The target is the protein component of ribonuclease P from a Lentisphaerota bacterium, part of the enzyme that trims precursor tRNAs. The site considered here spans a beta sheet and its flanking helices, a surface rich in arginine and lysine with hydrophobic side chains among them.

Target sequence: MKREDVAGRSSRRLAFPSSRRLLAHALFQRVFAEGREAPGRFLVVWVSRSPDAGRRLGVVATKRTFHDAVDRNRAKRLIRESFRRIQHDFTDEPWELVVLARRRILEVKQPQVQDELSKLCARQGILRGSR

Starting minibinder, 67 residues: EEEDEDEIVAIVIDINGGGGDEDFEEEVFSKSDKKYYKKFFAAYSPPMQKYLEEEELLAKKEKKKKQ

Predicted starting complex, target first:
Amino acid sequence: MKREDVAGRSSRRLAFPSSRRLLAHALFQRVFAEGREAPGRFLVVWVSRSPDAGRRLGVVATKRTFHDAVDRNRAKRLIRESFRRIQHDFTDEPWELVVLARRRILEVKQPQVQDELSKLCARQGILRGSR
Amino acid sequence: EEEDEDEIVAIVIDINGGGGDEDFEEEVFSKSDKKYYKKFFAAYSPPMQKYLEEEELLAKKEKKKKQ
Repeated sequence: MKREDVAGRSSRRLAFPSSRRLLAHALFQRVFAEGREAPGRFLVVWVSRSPDAGRRLGVVATKRTFHDAVDRNRAKRLIRESFRRIQHDFTDEPWELVVLARRRILEVKQPQVQDELSKLCARQGILRGSR
Repeated sequence: EEEDEDEIVAIVIDINGGGGDEDFEEEVFSKSDKKYYKKFFAAYSPPMQKYLEEEELLAKKEKKKKQ
């Protein structure tokens, strides 16, 4: 079940809000500037190398795409849950991943989102089983 | 009706940081810090813009259909 080596403890909650915002800003800036884009039906992913040993996930769901907060929260939840279910398949290489939720994600269930997330991440070379 | 149409809501999860991500929900880059939000959106605008525009159009089409 829990496959994280060590740490699942979120230092985001314990860290200063401004330092966490700086890390998030830098993550998105690196990934969109240097990352490789892979669009799908429900998601678009970008992947780049992490500048350190960290592995990071950013999830984006905008109000322009999901006007209702319920829909926006569902989109984020689908992505988070899909990531958690495949988290052990990711390589140990330092990567950074950004996932943008597309509108059609509301029309499917978690297994379909998981399948696409896995497929896109495999194409980006950050899944272990992609060999 | 809502003036939040340009607001980006993002979640950042640090997967391998010792802190974990168990409490990492929609808080990062929400509406509460306009200065930070402006910088955040400007940094992402070019590579994300085309998808956000496409998704906005789809959302508007769905609204018209429900009318």

All structures and effects on binding described here come from computation, and none has been measured at the bench. Each design is made from the running best, initially the starting sequence, which has no reliable modelled position on the target.

The first design makes the swap F40W in the binder's helix, where F40 has no assignable contacts. Predicted binding is unchanged. W40 lies against target H25 and F28, but a larger ring alone seems insufficient, and the swap is dropped.

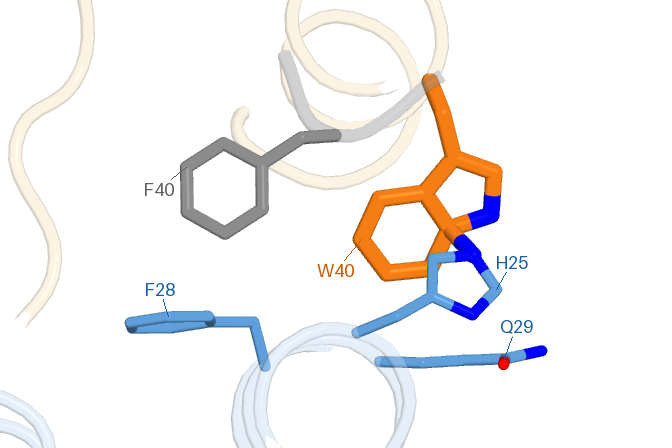
F40W beside target H25, F28 and Q29, with the old side chain gray, the new one orange and target residues blue. Dashes in these pictures mark polar contacts in a single prediction; some don't hold up in repeat predictions, and the text doesn't count them.

The next design combines D33N in a loop with K39Q and Y51E in the helix, again at positions without defined partners. It ranks worse. The binder still has no settled placement, so contacts cannot show which swap is responsible.

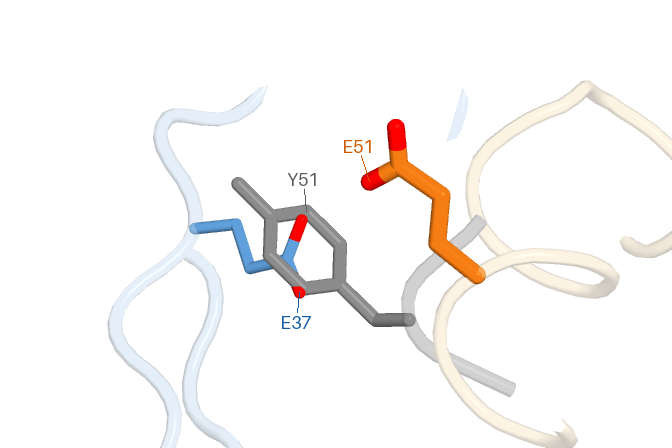
Y51E near target E37, with the old binder laid onto the new pose.

G18M gives a side chain to a loop glycine with no established contacts. The design ranks about the same. Its placement remains uncertain, and the starting sequence stays the running best.

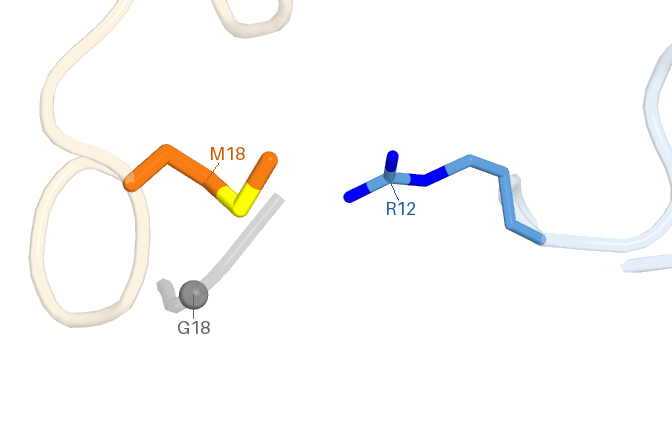
G18M near target R12, with the old binder superimposed on the new pose.

Three swaps then come together: V9S in the binder's first strand, G18K in the loop and S30F in the second strand. None of the old residues has a defined partner. Predicted binding is improved, and this becomes the running best. S9 pairs its backbone with target A61 and hydrogen-bonds to K76. F30 rests on target A24 and F28, while K18 forms a salt bridge with target D92, though close to the like-charged R128. Strand pairing and hydrophobic packing probably help seat the binder, but no single swap can take the credit.

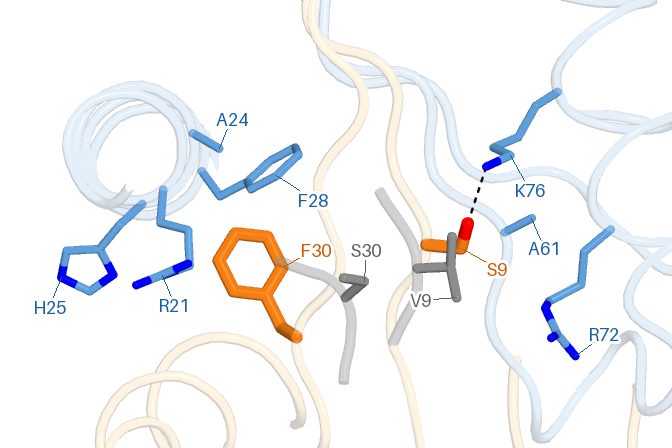
V9S and S30F with target residues including A24, F28, A61 and K76.

D21G removes an acidic loop side chain that has no lasting contact with the target. Predicted binding is unchanged. The glycine finds no partner either, and the swap is not kept.

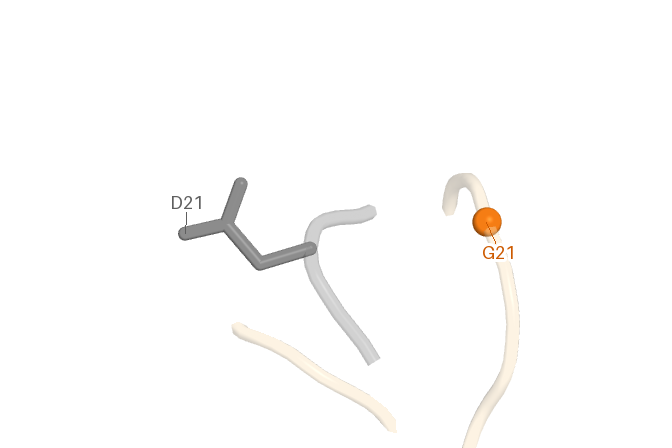
D21G, with the old binder laid onto the new pose and no target residue close enough to draw.

In the helix, E53D shortens a glutamate that only grazes target R64. The design ranks level with the running best and is set aside. D53 makes a salt bridge with R64, but K18 loses its bridge to target D92 and F30 leaves target A24, so gains and losses may cancel.

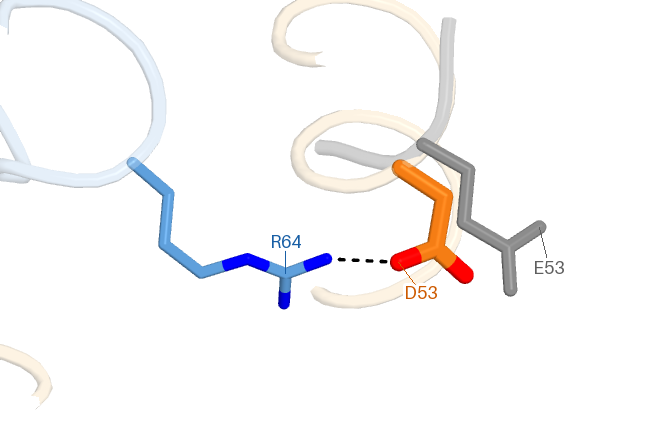
E53D beside target R64.

E5L replaces a loop glutamate that forms a salt bridge with target K63. Predicted binding holds steady, and E5 stays. The leucine merely brushes K63, suggesting that this charge pair near the chain's end contributes little.

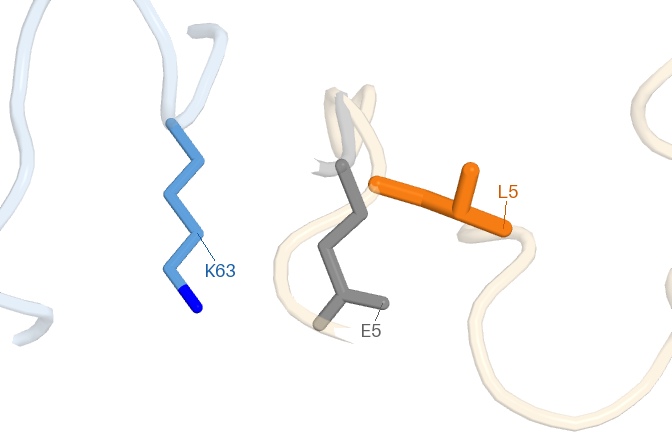
E5L beside target K63.

E62D shortens a helix residue that pairs with target R103 while lying near the acidic E107. The ranking hardly moves. D62 keeps the salt bridge and avoids the like charge, but either acid apparently serves, and E62 is retained.

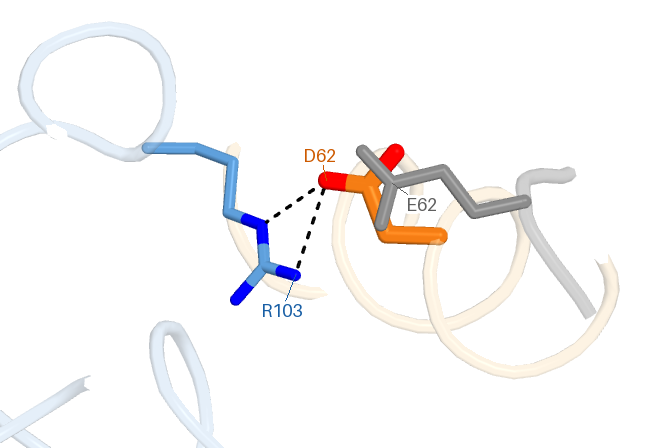
E62D near target R103, with the old binder overlaid on the new pose.

The following design combines I11D, K18E and E62W. Beforehand, I11 pairs its backbone with target V59 and leans on K76, while K18 and E62 form salt bridges with target D92 and R103, respectively. The combination is predicted to weaken binding and is discarded. The binder no longer has a dependable placement. Aspartate is a poor strand former, and the other swaps remove complementary charges, so any of the three could contribute.

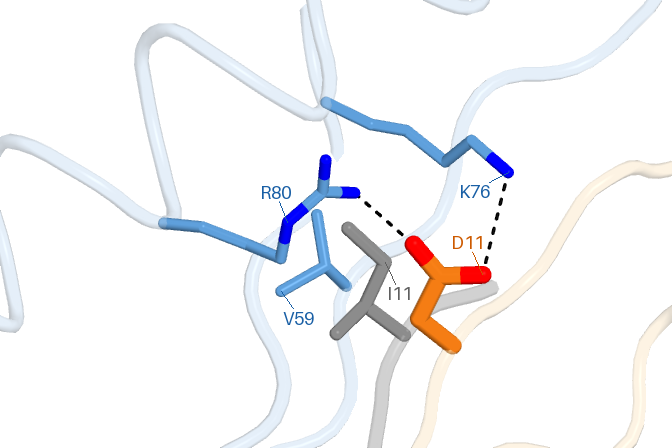
I11D with target V59, K76 and R80.

Q49L changes a helix glutamine in light contact with target R64. Predicted binding is unchanged, as is the running best. L49 has no steady partner, so its hydrophobic surface probably goes unused.

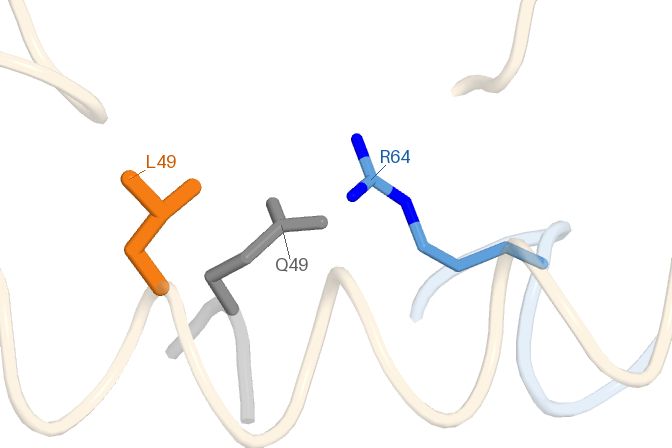
Q49L near target R64.

In the first strand, I8Q replaces an isoleucine that skims target V60, A61 and T62. Predicted binding is reduced, and the swap is rejected. The binder's placement becomes uncertain, which such light contacts do not readily explain. A beta-branched side chain may help hold the strand in the extended shape needed for pairing.

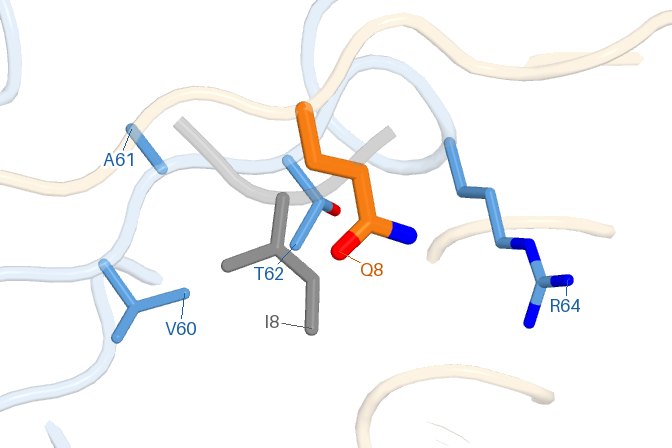
I8Q with target V60, A61, T62 and R64.

E55D shortens a helix glutamate that lies against target T65, R102 and R103, with a salt bridge to R102 and a hydrogen bond to the R103 backbone. This design ranks better and becomes the running best. D55 keeps the same interactions, while new packing appears elsewhere: S9 on target R72, F24 on target R20 and L58 on target R104. The shorter acid may let the binder settle closer.

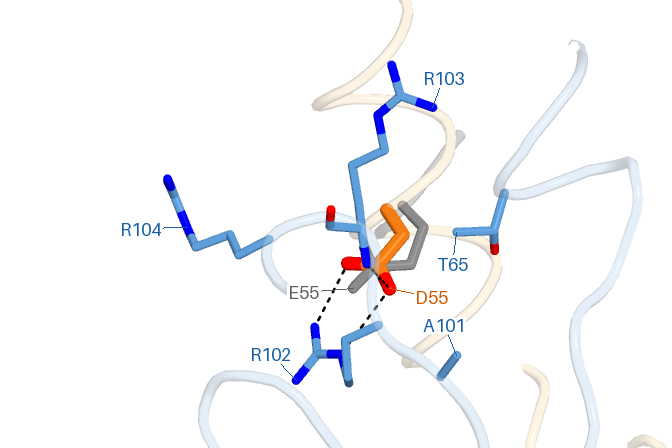
E55D among target T65, A101, R102, R103 and R104.

Next come I8V, F40L and Y44M together. I8 lightly contacts target V60, A61 and T62, F40 rests on target F28, and Y44 lies against target H25 and Q29. The set is predicted to strengthen binding, and all three are carried forward. V8 keeps the light contacts and the beta branch that glutamine lacked. L40 meets target H25 and F28, M44 reaches target F28 and F32, and Y51 gains contact with target L100. Aliphatic side chains may fit this aromatic patch more snugly, though the swaps' individual effects cannot be separated.

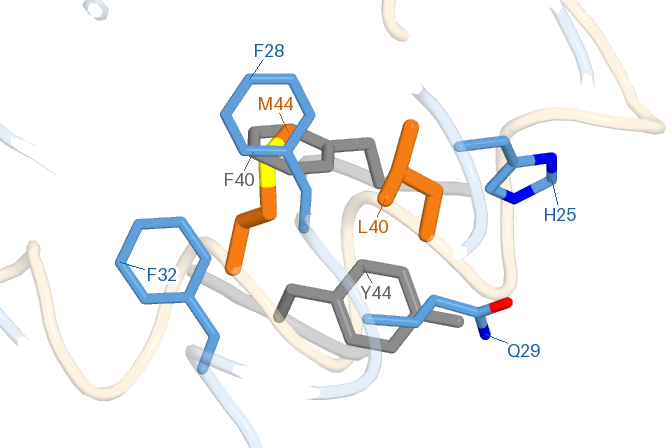
F40L and Y44M with target H25, F28, Q29 and F32.

In the binder's second strand, V28F enlarges a valine that touches target A24. Predicted binding is improved, giving a new running best. The binder's F28 spreads across target R20, R21 and A24, and binder F30 and Y37 now reach target H25, although some packing is lost elsewhere. The ring probably helps by covering more surface, since arginine offers a hydrocarbon stem as well as a charge.

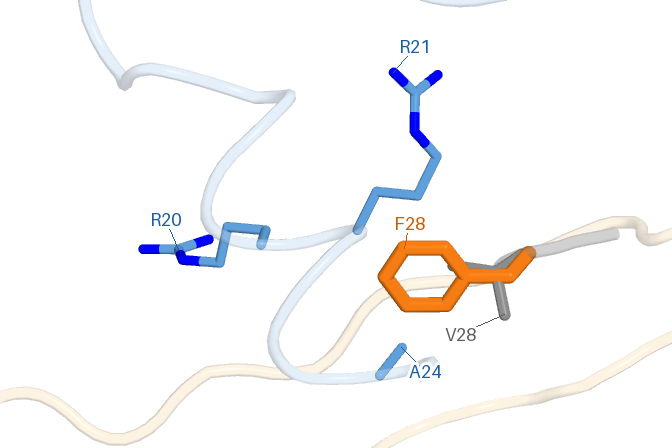
V28F with target R20, R21 and A24.

G19L alters a loop glycine without a steady partner. The design ranks about the same and is not kept. Leucine also fails to engage the target, which likely explains the result.

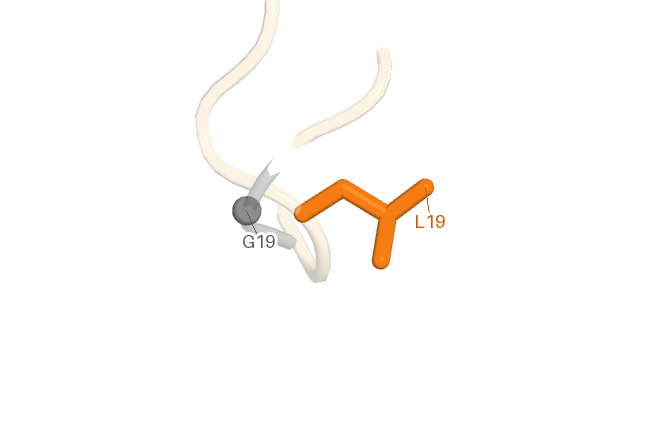
G19L, with no target residue near enough to show.

I15E puts an acid in the first strand, where isoleucine pairs its backbone with target R55 and nestles against R55, F83 and W95. The design ranks far worse. E15 forms a salt bridge with R55 but loses the backbone bond and both aromatic contacts, and binder V12, I13 and D14 also lose packing. A charge pair apparently cannot replace a hydrophobic anchor, even on so basic a target.

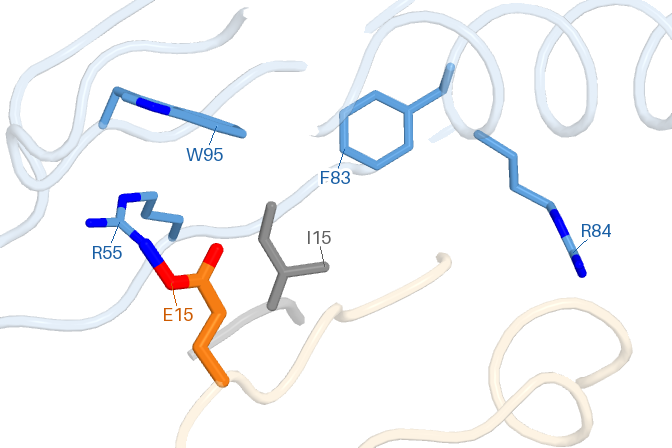
I15E with target R55, F83, R84 and W95.

With I15 restored, the next design combines V12M, I15Y and G17Q. V12 sits on target A24, L27 and F28, I15 has the contacts just described, and G17 grazes target R55. Predicted binding is greatly reduced, and none is kept. M12 trades target F28 for L23, Y15 retains its backbone bond but loses target W95, and Q17 still only grazes R55. Binder I13 also leaves target F83 and R84. The larger residues at 12 and 15 may crowd the paired strand, though neither is tested alone.

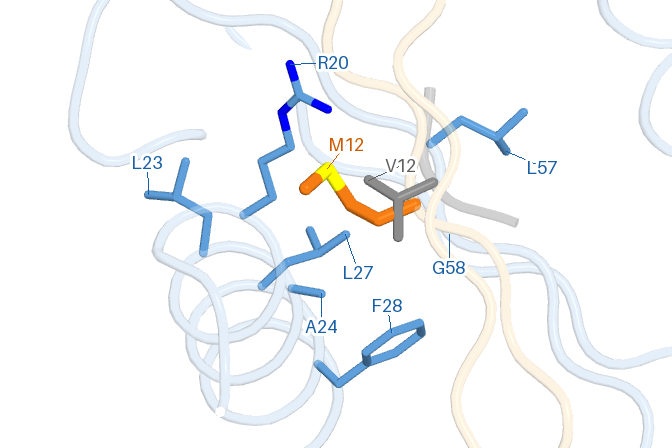
V12M with target residues including L23, A24, L27 and F28.

D4L replaces an aspartate near the binder's amino terminus that makes no persistent contact. There is no appreciable change in predicted binding. L4 likewise stays out of the interface, and the running best stands.

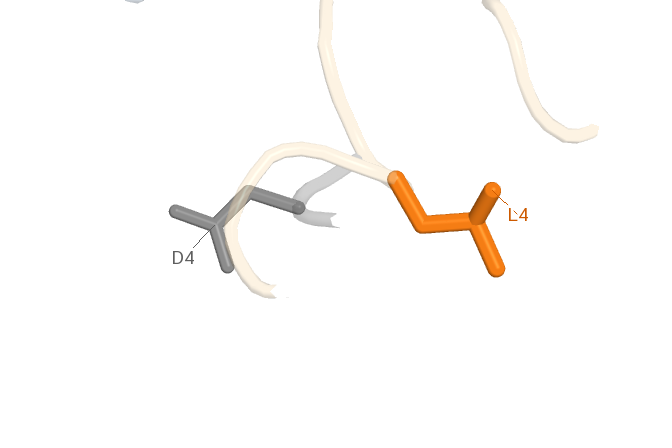
D4L, with no target residue within drawing distance.

In the helix, E56Y replaces a glutamate that lies along target R64 and forms a salt bridge with it. This design ranks far worse. Y56 still touches R64 but cannot pair with its charge. Further along, Y37 and L40 leave target H25 and A43 leaves target Q29, suggesting that the bridge helps position the whole helix.

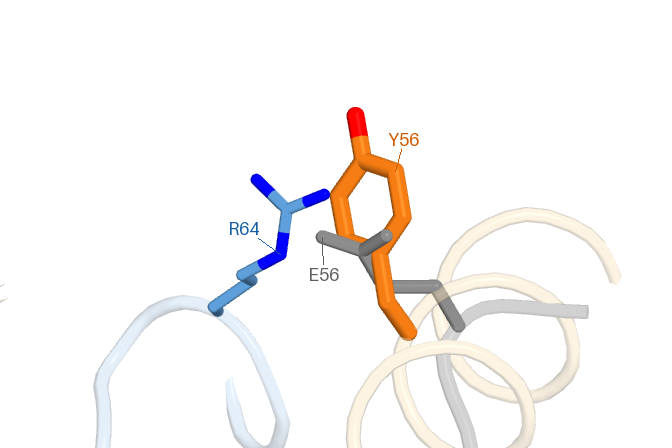
E56Y beside target R64.

The overall best is therefore the design obtained with V28F, which carries I8V, V9S, G18K, V28F, S30F, F40L, Y44M and E55D. It ranks far better than the start, and its interface is predicted with confidence.

Final sequence: EEEDEDEVSAIVIDINGKGGDEDFEEEFFFKSDKKYYKKLFAAMSPPMQKYLEEDELLAKKEKKKKQ

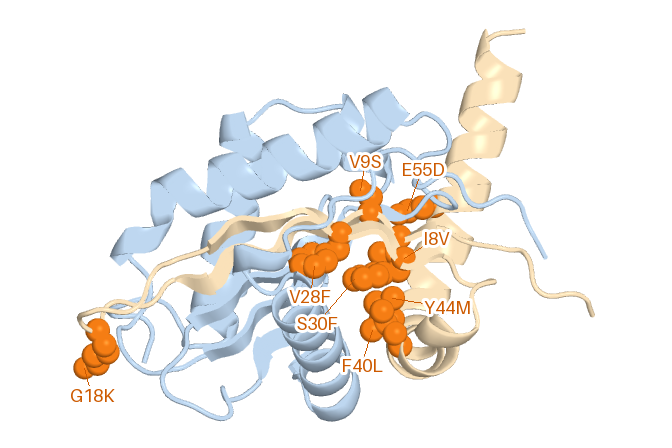
The final complex, with the target pale blue, the binder pale orange and side chains that differ from the start as orange spheres.

The predictions favor a binder that extends the target's sheet, with the backbones of binder residues 7, 9, 11, 13 and 15 bonded to target K63, A61, V59, L57 and R55. This strand does best with beta-branched hydrophobic residues at 8, 11, 12 and 15, especially isoleucine at 15 against target F83 and W95, while serine at 9 hydrogen-bonds to target K76. Aromatic rings at binder 28 and 30 and aliphatic side chains at 40 and 44 cover the target's helical surface from R20 to F32, and binder Y51 lies across target V44, W46 and L100. Acids are favored at binder 55, preferably aspartate, facing target R102, and at 56, facing target R64.

The same predictions argue against glutamine at 8, charge at 15, enlarging 12 and 15 together, and exchanging the acid at 56 for a ring. Hydrophobic residues on loops that miss the target bring no predicted gain, and neither does a new salt bridge made at the expense of strand pairing and close packing.